Side-chain requirements of a nanobody interface with an ANTAR domain-containing protein

A site that sets carboxylates beside small hydrophobic side chains and exposed backbone poses a mixed chemical problem, since a binder must cover the greasy surface without leaving polar groups unpartnered. The target here, an ANTAR domain-containing protein from Actinomycetota, offered such a site on its helices and adjoining loops. All structures and outcomes were computed, and none was tested experimentally.

Target sequence: MANPGRLQRQALTAVERSIEALGRGDPVSARMAIATALDRDQTGIYVGMADAVDLAAGMLEREEPVSDEAWSHLADAVGPGPLQALVEAVRH

Starting nanobody sequence: QVQLVESGGGLVQPGGRLRLSCAASGFTSTPLNYQWYRQSPGTERELVAAISGYLGRTDYGDSVKGRFTISRDNAKTTVYLEMNSLKPEDTATYYCSAYHGGETYWGRGTQVTVSS

Numbering runs sequentially along each chain, not by an antibody scheme. Initially, the binder's CDR2 faced target Val47, Ala50, Asp51 and Asp54, its CDR1 lay against Val47, Gly48 and Ala77, its CDR3 touched Ile45, and its framework met Thr43. Each variant was built on the running best, and all substitutions were in the binder.

The predicted interaction between the target and the variant combining Y54F and R57T in CDR2 with G102F in CDR3 suffered greatly. No reliable complex emerged. Binder Tyr54 and Gly102 had only grazed target Asp51 and Gly79, respectively, whereas Arg57 had packed against target Val47 and Ala50 and formed salt bridges with Asp51 and Asp54. Losing that charge was a plausible cause, though the substitutions were not separated here.

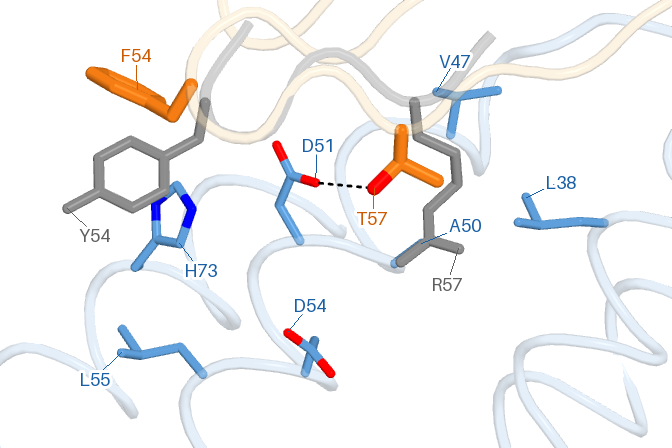
R57T and Y54F near target Val47, Asp51, Asp54 and His73, with old side chains gray, new ones orange and target residues blue. Dashes in these pictures mark polar contacts in a single prediction; the description keeps to bonds found in a majority of the models.

Predicted affinity after R57V alone stood far below that of the running best, again without a dependable pose. Valine is hydrophobic but short and uncharged, so it could not replace the salt bridges to target Asp51 and Asp54.

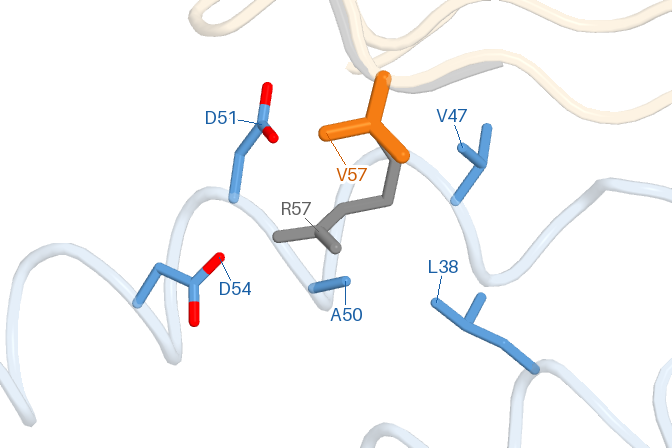
R57V overlaid on the earlier pose, beside target Val47, Ala50, Asp51 and Asp54.

L32H, compared with the running best, was predicted to enhance affinity for the target. In CDR1, leucine had rested on target Gly48 and Ala77, while histidine lay against Asp76 and Ala77. A polar ring may have suited the carboxylate's surroundings better, although no hydrogen bond was seen. The substitution was carried forward.

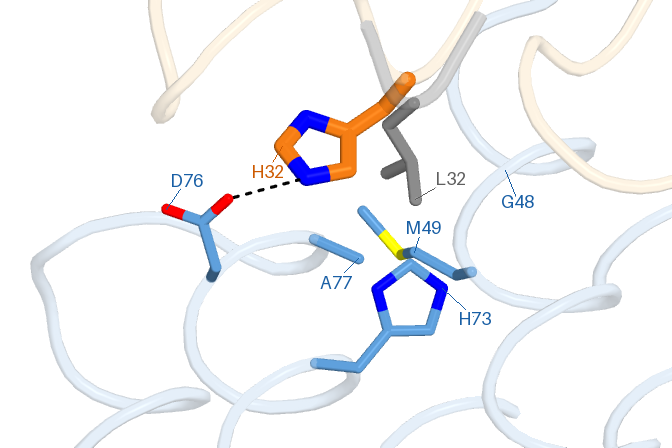
L32H with target Gly48, Asp76 and Ala77.

The modelled interaction between the target and the S52K variant suffered severely, and the chains could not be placed together with confidence. Binder Ser52, in CDR2, had touched target Val47 and hydrogen-bonded to Asp51. Lysine offered a complementary charge but was probably too long for so close an approach.

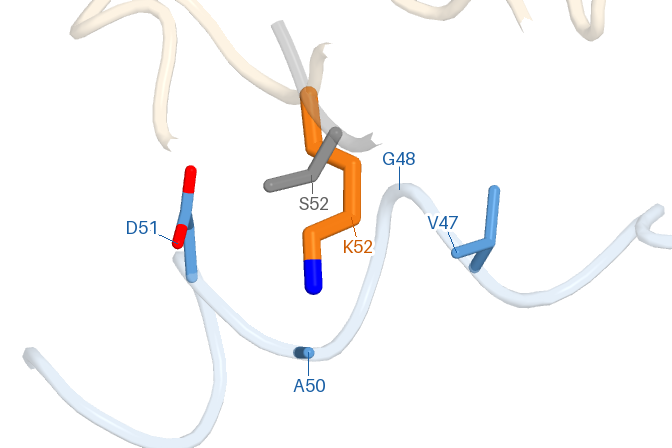
S52K with target Val47, Gly48, Ala50 and Asp51.

Expected affinity after H32W and Q35F in CDR1, together with S52Y, stood far below that of the running best, with no credible pose. The aromatic rings replaced a histidine against target Asp76 and Ala77, a glutamine skimming Thr43, Gly44 and Ile45, and the serine bonded to Asp51. Crowding was likely, but could not be assigned to any single substitution.

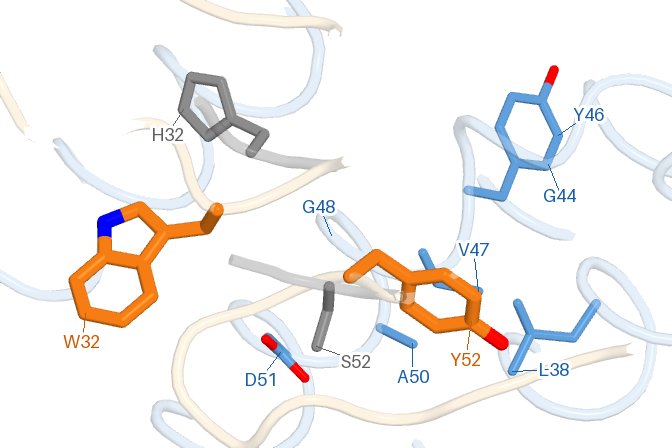
S52Y and H32W overlaid on the earlier pose, with target Val47, Gly48 and Asp51.

Y99D, compared with the running best, was predicted to reduce affinity sharply, leaving the binding mode undefined. In CDR3, Tyr99 had covered target Ile45 and hydrogen-bonded to the backbone of Val78. Aspartate presumably lacked the reach for both roles, and it put a charge beside a hydrophobic side chain.

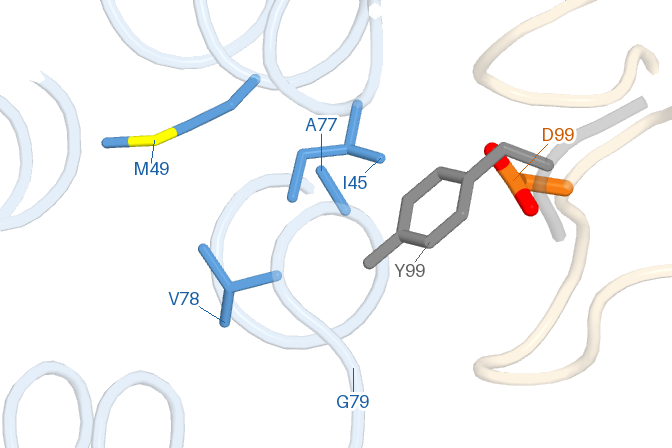
Y99D with target Ile45, Ala77 and Val78.

The computed interaction between the target and the N33F variant suffered. In CDR1, phenylalanine kept asparagine's packing against target Ile45 and Val47 but gave up its hydrogen bonds to the backbone of Ile45 and Gly48. Elsewhere, binder Gln35 gained a backbone partner in target Thr43 and binder Leu55 reached target Asp54, while binder Leu47 and Ala50 left target Gly44 and binder Arg57 left target Val47. This rearrangement suggested that the ring displaced its neighbours.

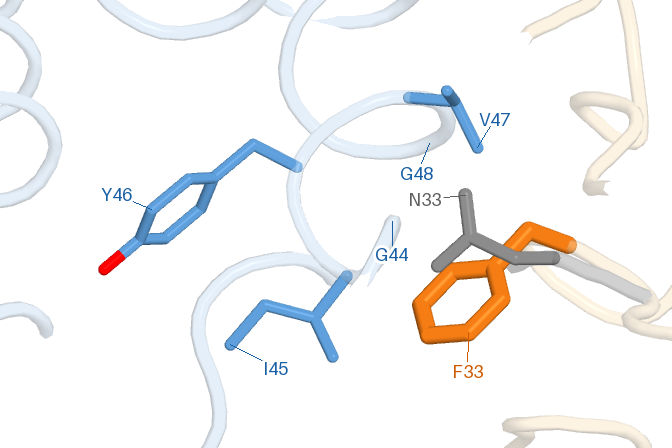
N33F with target Gly44, Ile45, Val47 and Gly48.

Predicted affinity after G101Q stood above that of the running best, and the variant took its place. Like glycine, this CDR3 glutamine only brushed target Asp76, Gly79 and Pro80, so local contacts did not explain the gain. The effect may have been indirect, since binder Ser52 now packed against target Asp51 and the backbone of binder Gly56 hydrogen-bonded to it.

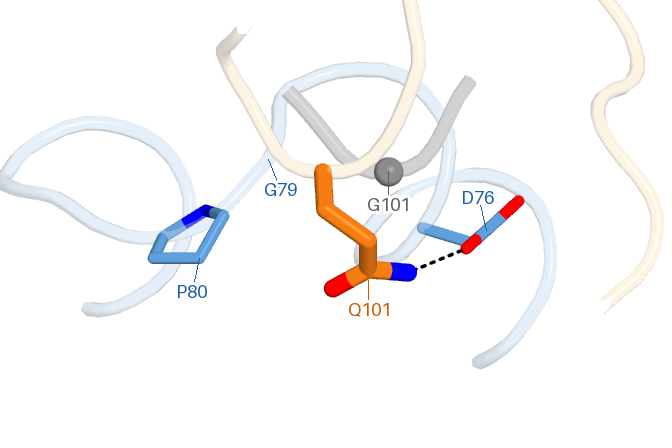
G101Q with target Asp76, Gly79 and Pro80.

Y99H, compared with the running best, was predicted to lower affinity markedly. Histidine still lay against target Ile45, as tyrosine had, so the contacts alone did not account for the loss. Taken with Y99D, the result suggested a need for the larger, more hydrophobic ring.

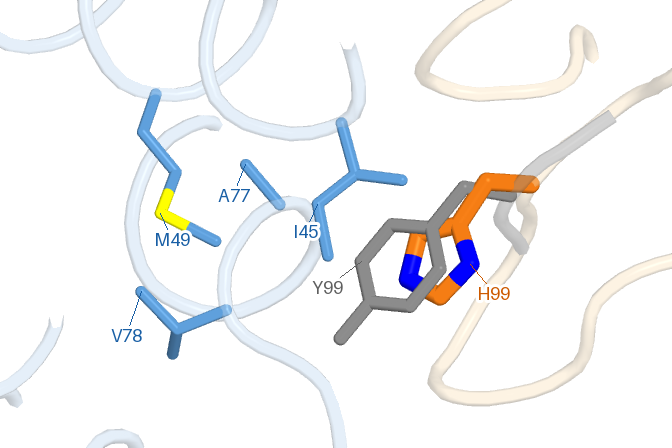
Y99H with target Ile45, Met49, Ala77 and Val78.

The predicted interaction between the target and the Y54R variant suffered heavily, and no convincing complex formed. By now binder Tyr54 lay against target Gly48, Asp51, His73 and Ala77, with hydrogen bonds to the backbone of the last two. A long, charged side chain may have been difficult to accommodate there, despite the nearby carboxylate.

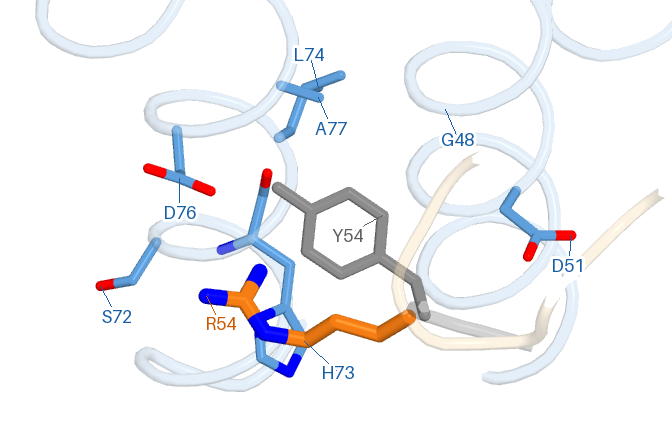
Y54R overlaid on the earlier pose, with target Gly48, Asp51, His73 and Ala77.

Modelled affinity after I51W stood far below that of the running best, with the pose uncertain. Binder Ile51 had scarcely touched target Val47, so lost contacts offered little explanation. This position usually faces the nanobody core, where tryptophan could have distorted the base of CDR2.

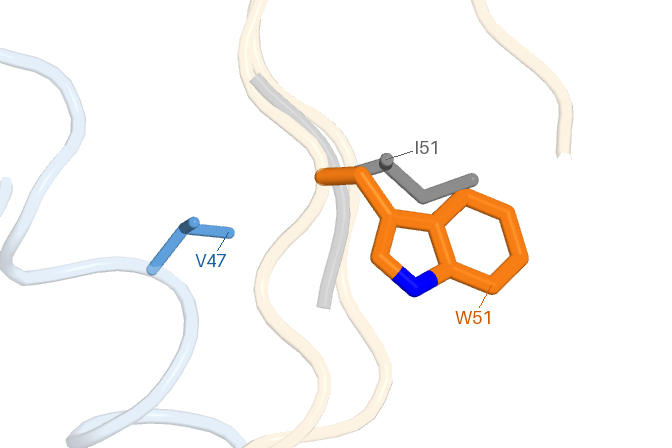
I51W overlaid on the earlier pose, beside target Val47.

R57Y, compared with the running best, was predicted to weaken binding greatly and gave no trustworthy pose. Arginine had by then packed against target Leu38, Val47 and Ala50, bonded to Asp51 through its backbone, and paired with both Asp51 and Asp54. Tyrosine supplied bulk and a hydroxyl, but these apparently could not stand in for the charge.

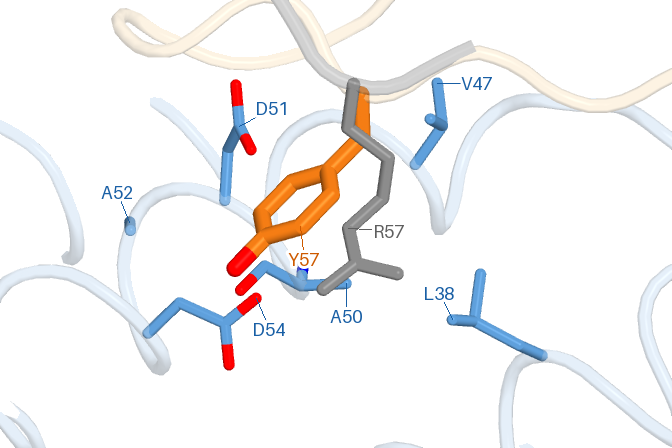
R57Y overlaid on the earlier pose, with target Leu38, Val47, Asp51 and Asp54.

The computed interaction between the target and the R57L variant suffered badly, again with no settled pose. Leucine might have mimicked arginine's aliphatic stem against target Leu38, Val47 and Ala50, but offered the aspartates nothing. Every replacement tried here had removed the positive charge, which pointed to the salt bridges as the common loss.

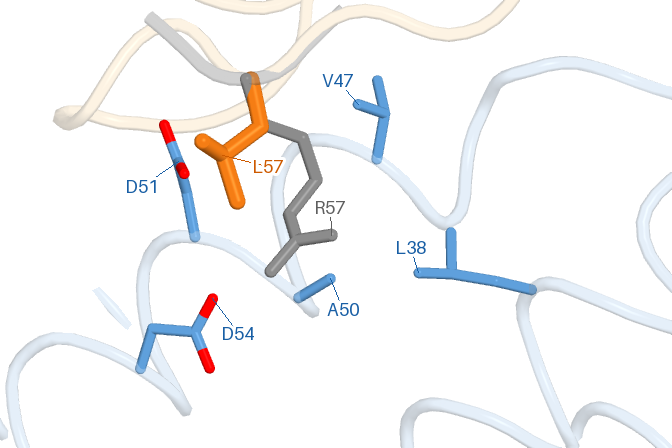
R57L overlaid on the earlier pose, with target Leu38, Val47, Asp51 and Asp54.

Expected affinity after S52R stood far below that of the running best, and no reliable arrangement was found. As with lysine, a long cation probably could not fit where serine had nestled against target Val47 and Asp51, hydrogen-bonding to the latter.

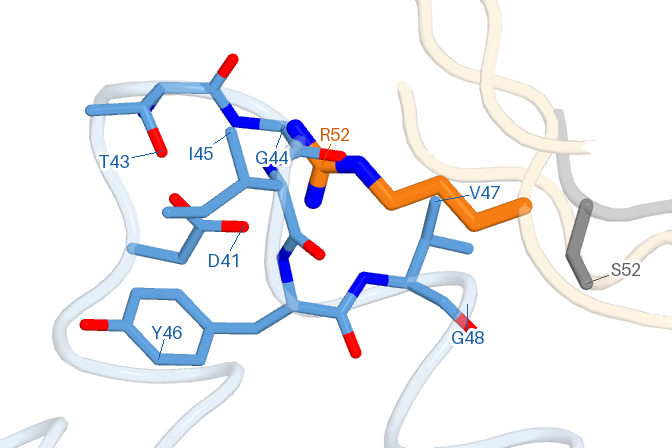
S52R overlaid on the earlier pose, with target Gly44, Ile45, Val47 and Gly48.

N33S, compared with the running best, was predicted to enhance affinity, and it was retained. Asparagine had packed against target Ile45 and bonded to its backbone, whereas serine only skimmed Gly44, Ile45, Val47 and Gly48. Around target Asp51, binder Tyr54 gained a backbone hydrogen bond, while Gly56 lost its own and Ser52 lost its packing. Together with N33F, this suggested that small size mattered more at position 33 than direct bonding.

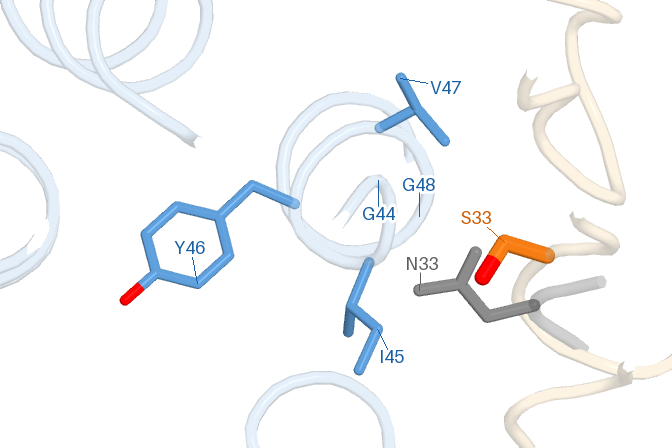
N33S with target Gly44, Ile45, Val47 and Gly48.

The modelled interaction between the target and the variant combining Y54G, L55K and the reversion Q101G benefited, making this the running best. Binder Gly54 kept the backbone hydrogen bond to target Asp51 but gave up tyrosine's contact with His73. In CDR2, Lys55 preserved leucine's packing and backbone bond with Asp51 and turned a simple contact with Asp54 into a salt bridge. Binder Gly101 drew back from target Asp76, and binder Arg57 no longer touched target Leu38. The added ion pair was an appealing explanation, but no variant isolated it.

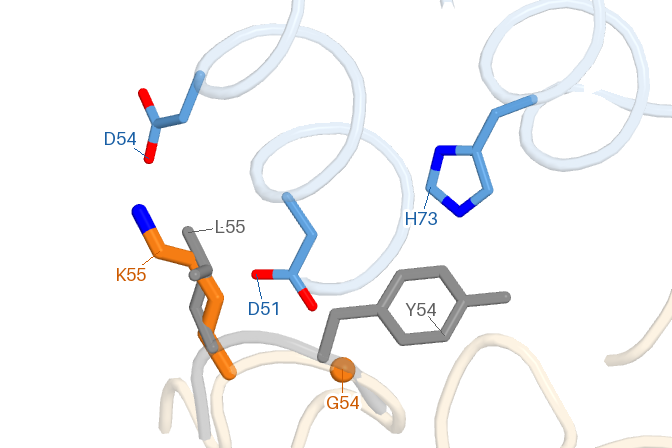
L55K and Y54G with target Asp51, Asp54 and His73.

Predicted affinity after S52N stood far below that of the running best, without a dependable pose. Asparagine can donate hydrogen bonds, yet it apparently could not reproduce serine's fit against target Val47 and bond to Asp51. Even a modest enlargement seemed too much.

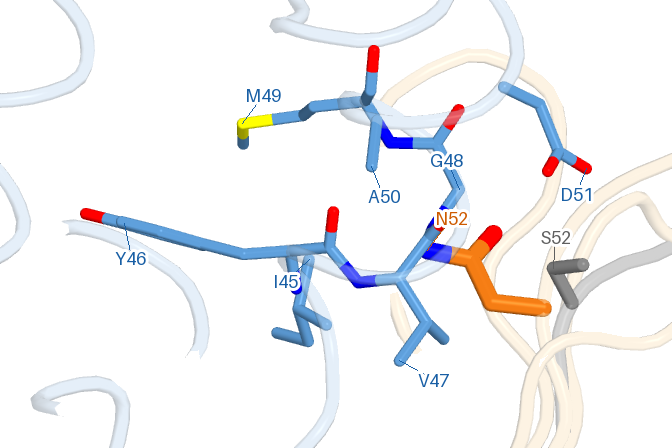
S52N overlaid on the earlier pose, with target Val47, Gly48 and Asp51.

The best design overall therefore carried L32H, N33S, Y54G and L55K. It was predicted to bind far better than the starting nanobody, through a confidently modelled interface.

Final sequence: QVQLVESGGGLVQPGGRLRLSCAASGFTSTPHSYQWYRQSPGTERELVAAISGGKGRTDYGDSVKGRFTISRDNAKTTVYLEMNSLKPEDTATYYCSAYHGGETYWGRGTQVTVSS

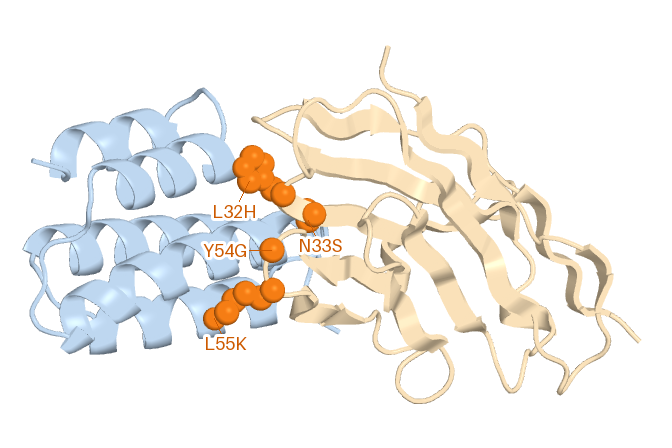
The final complex, with the target pale blue, the binder pale orange and side chains differing from the start as orange spheres.

The predictions favoured a binder that engaged target Asp51 and Asp54 through CDR2, using arginine at position 57, serine at 52 and backbone hydrogen bonds from 54 and 55. Lysine at 55 and glycine at 54 were supported only in combination with the reversion at 101. Beyond CDR2, the predictions favoured tyrosine at 99 over target Ile45, histidine at 32 beside target Asp76 and Ala77, and a small residue at 33. Binder Gln35, Tyr37 and Leu47 completed the interface at target Thr43 and Gly44, though none was varied alone. The changes to avoid were neutral residues at 57, anything larger than serine at 52, bulky rings at 33 or 51, and smaller, more polar residues at 99. Positive charge was not favoured indiscriminately, for it fared poorly at 52 and 54, close as both were to the acidic patch.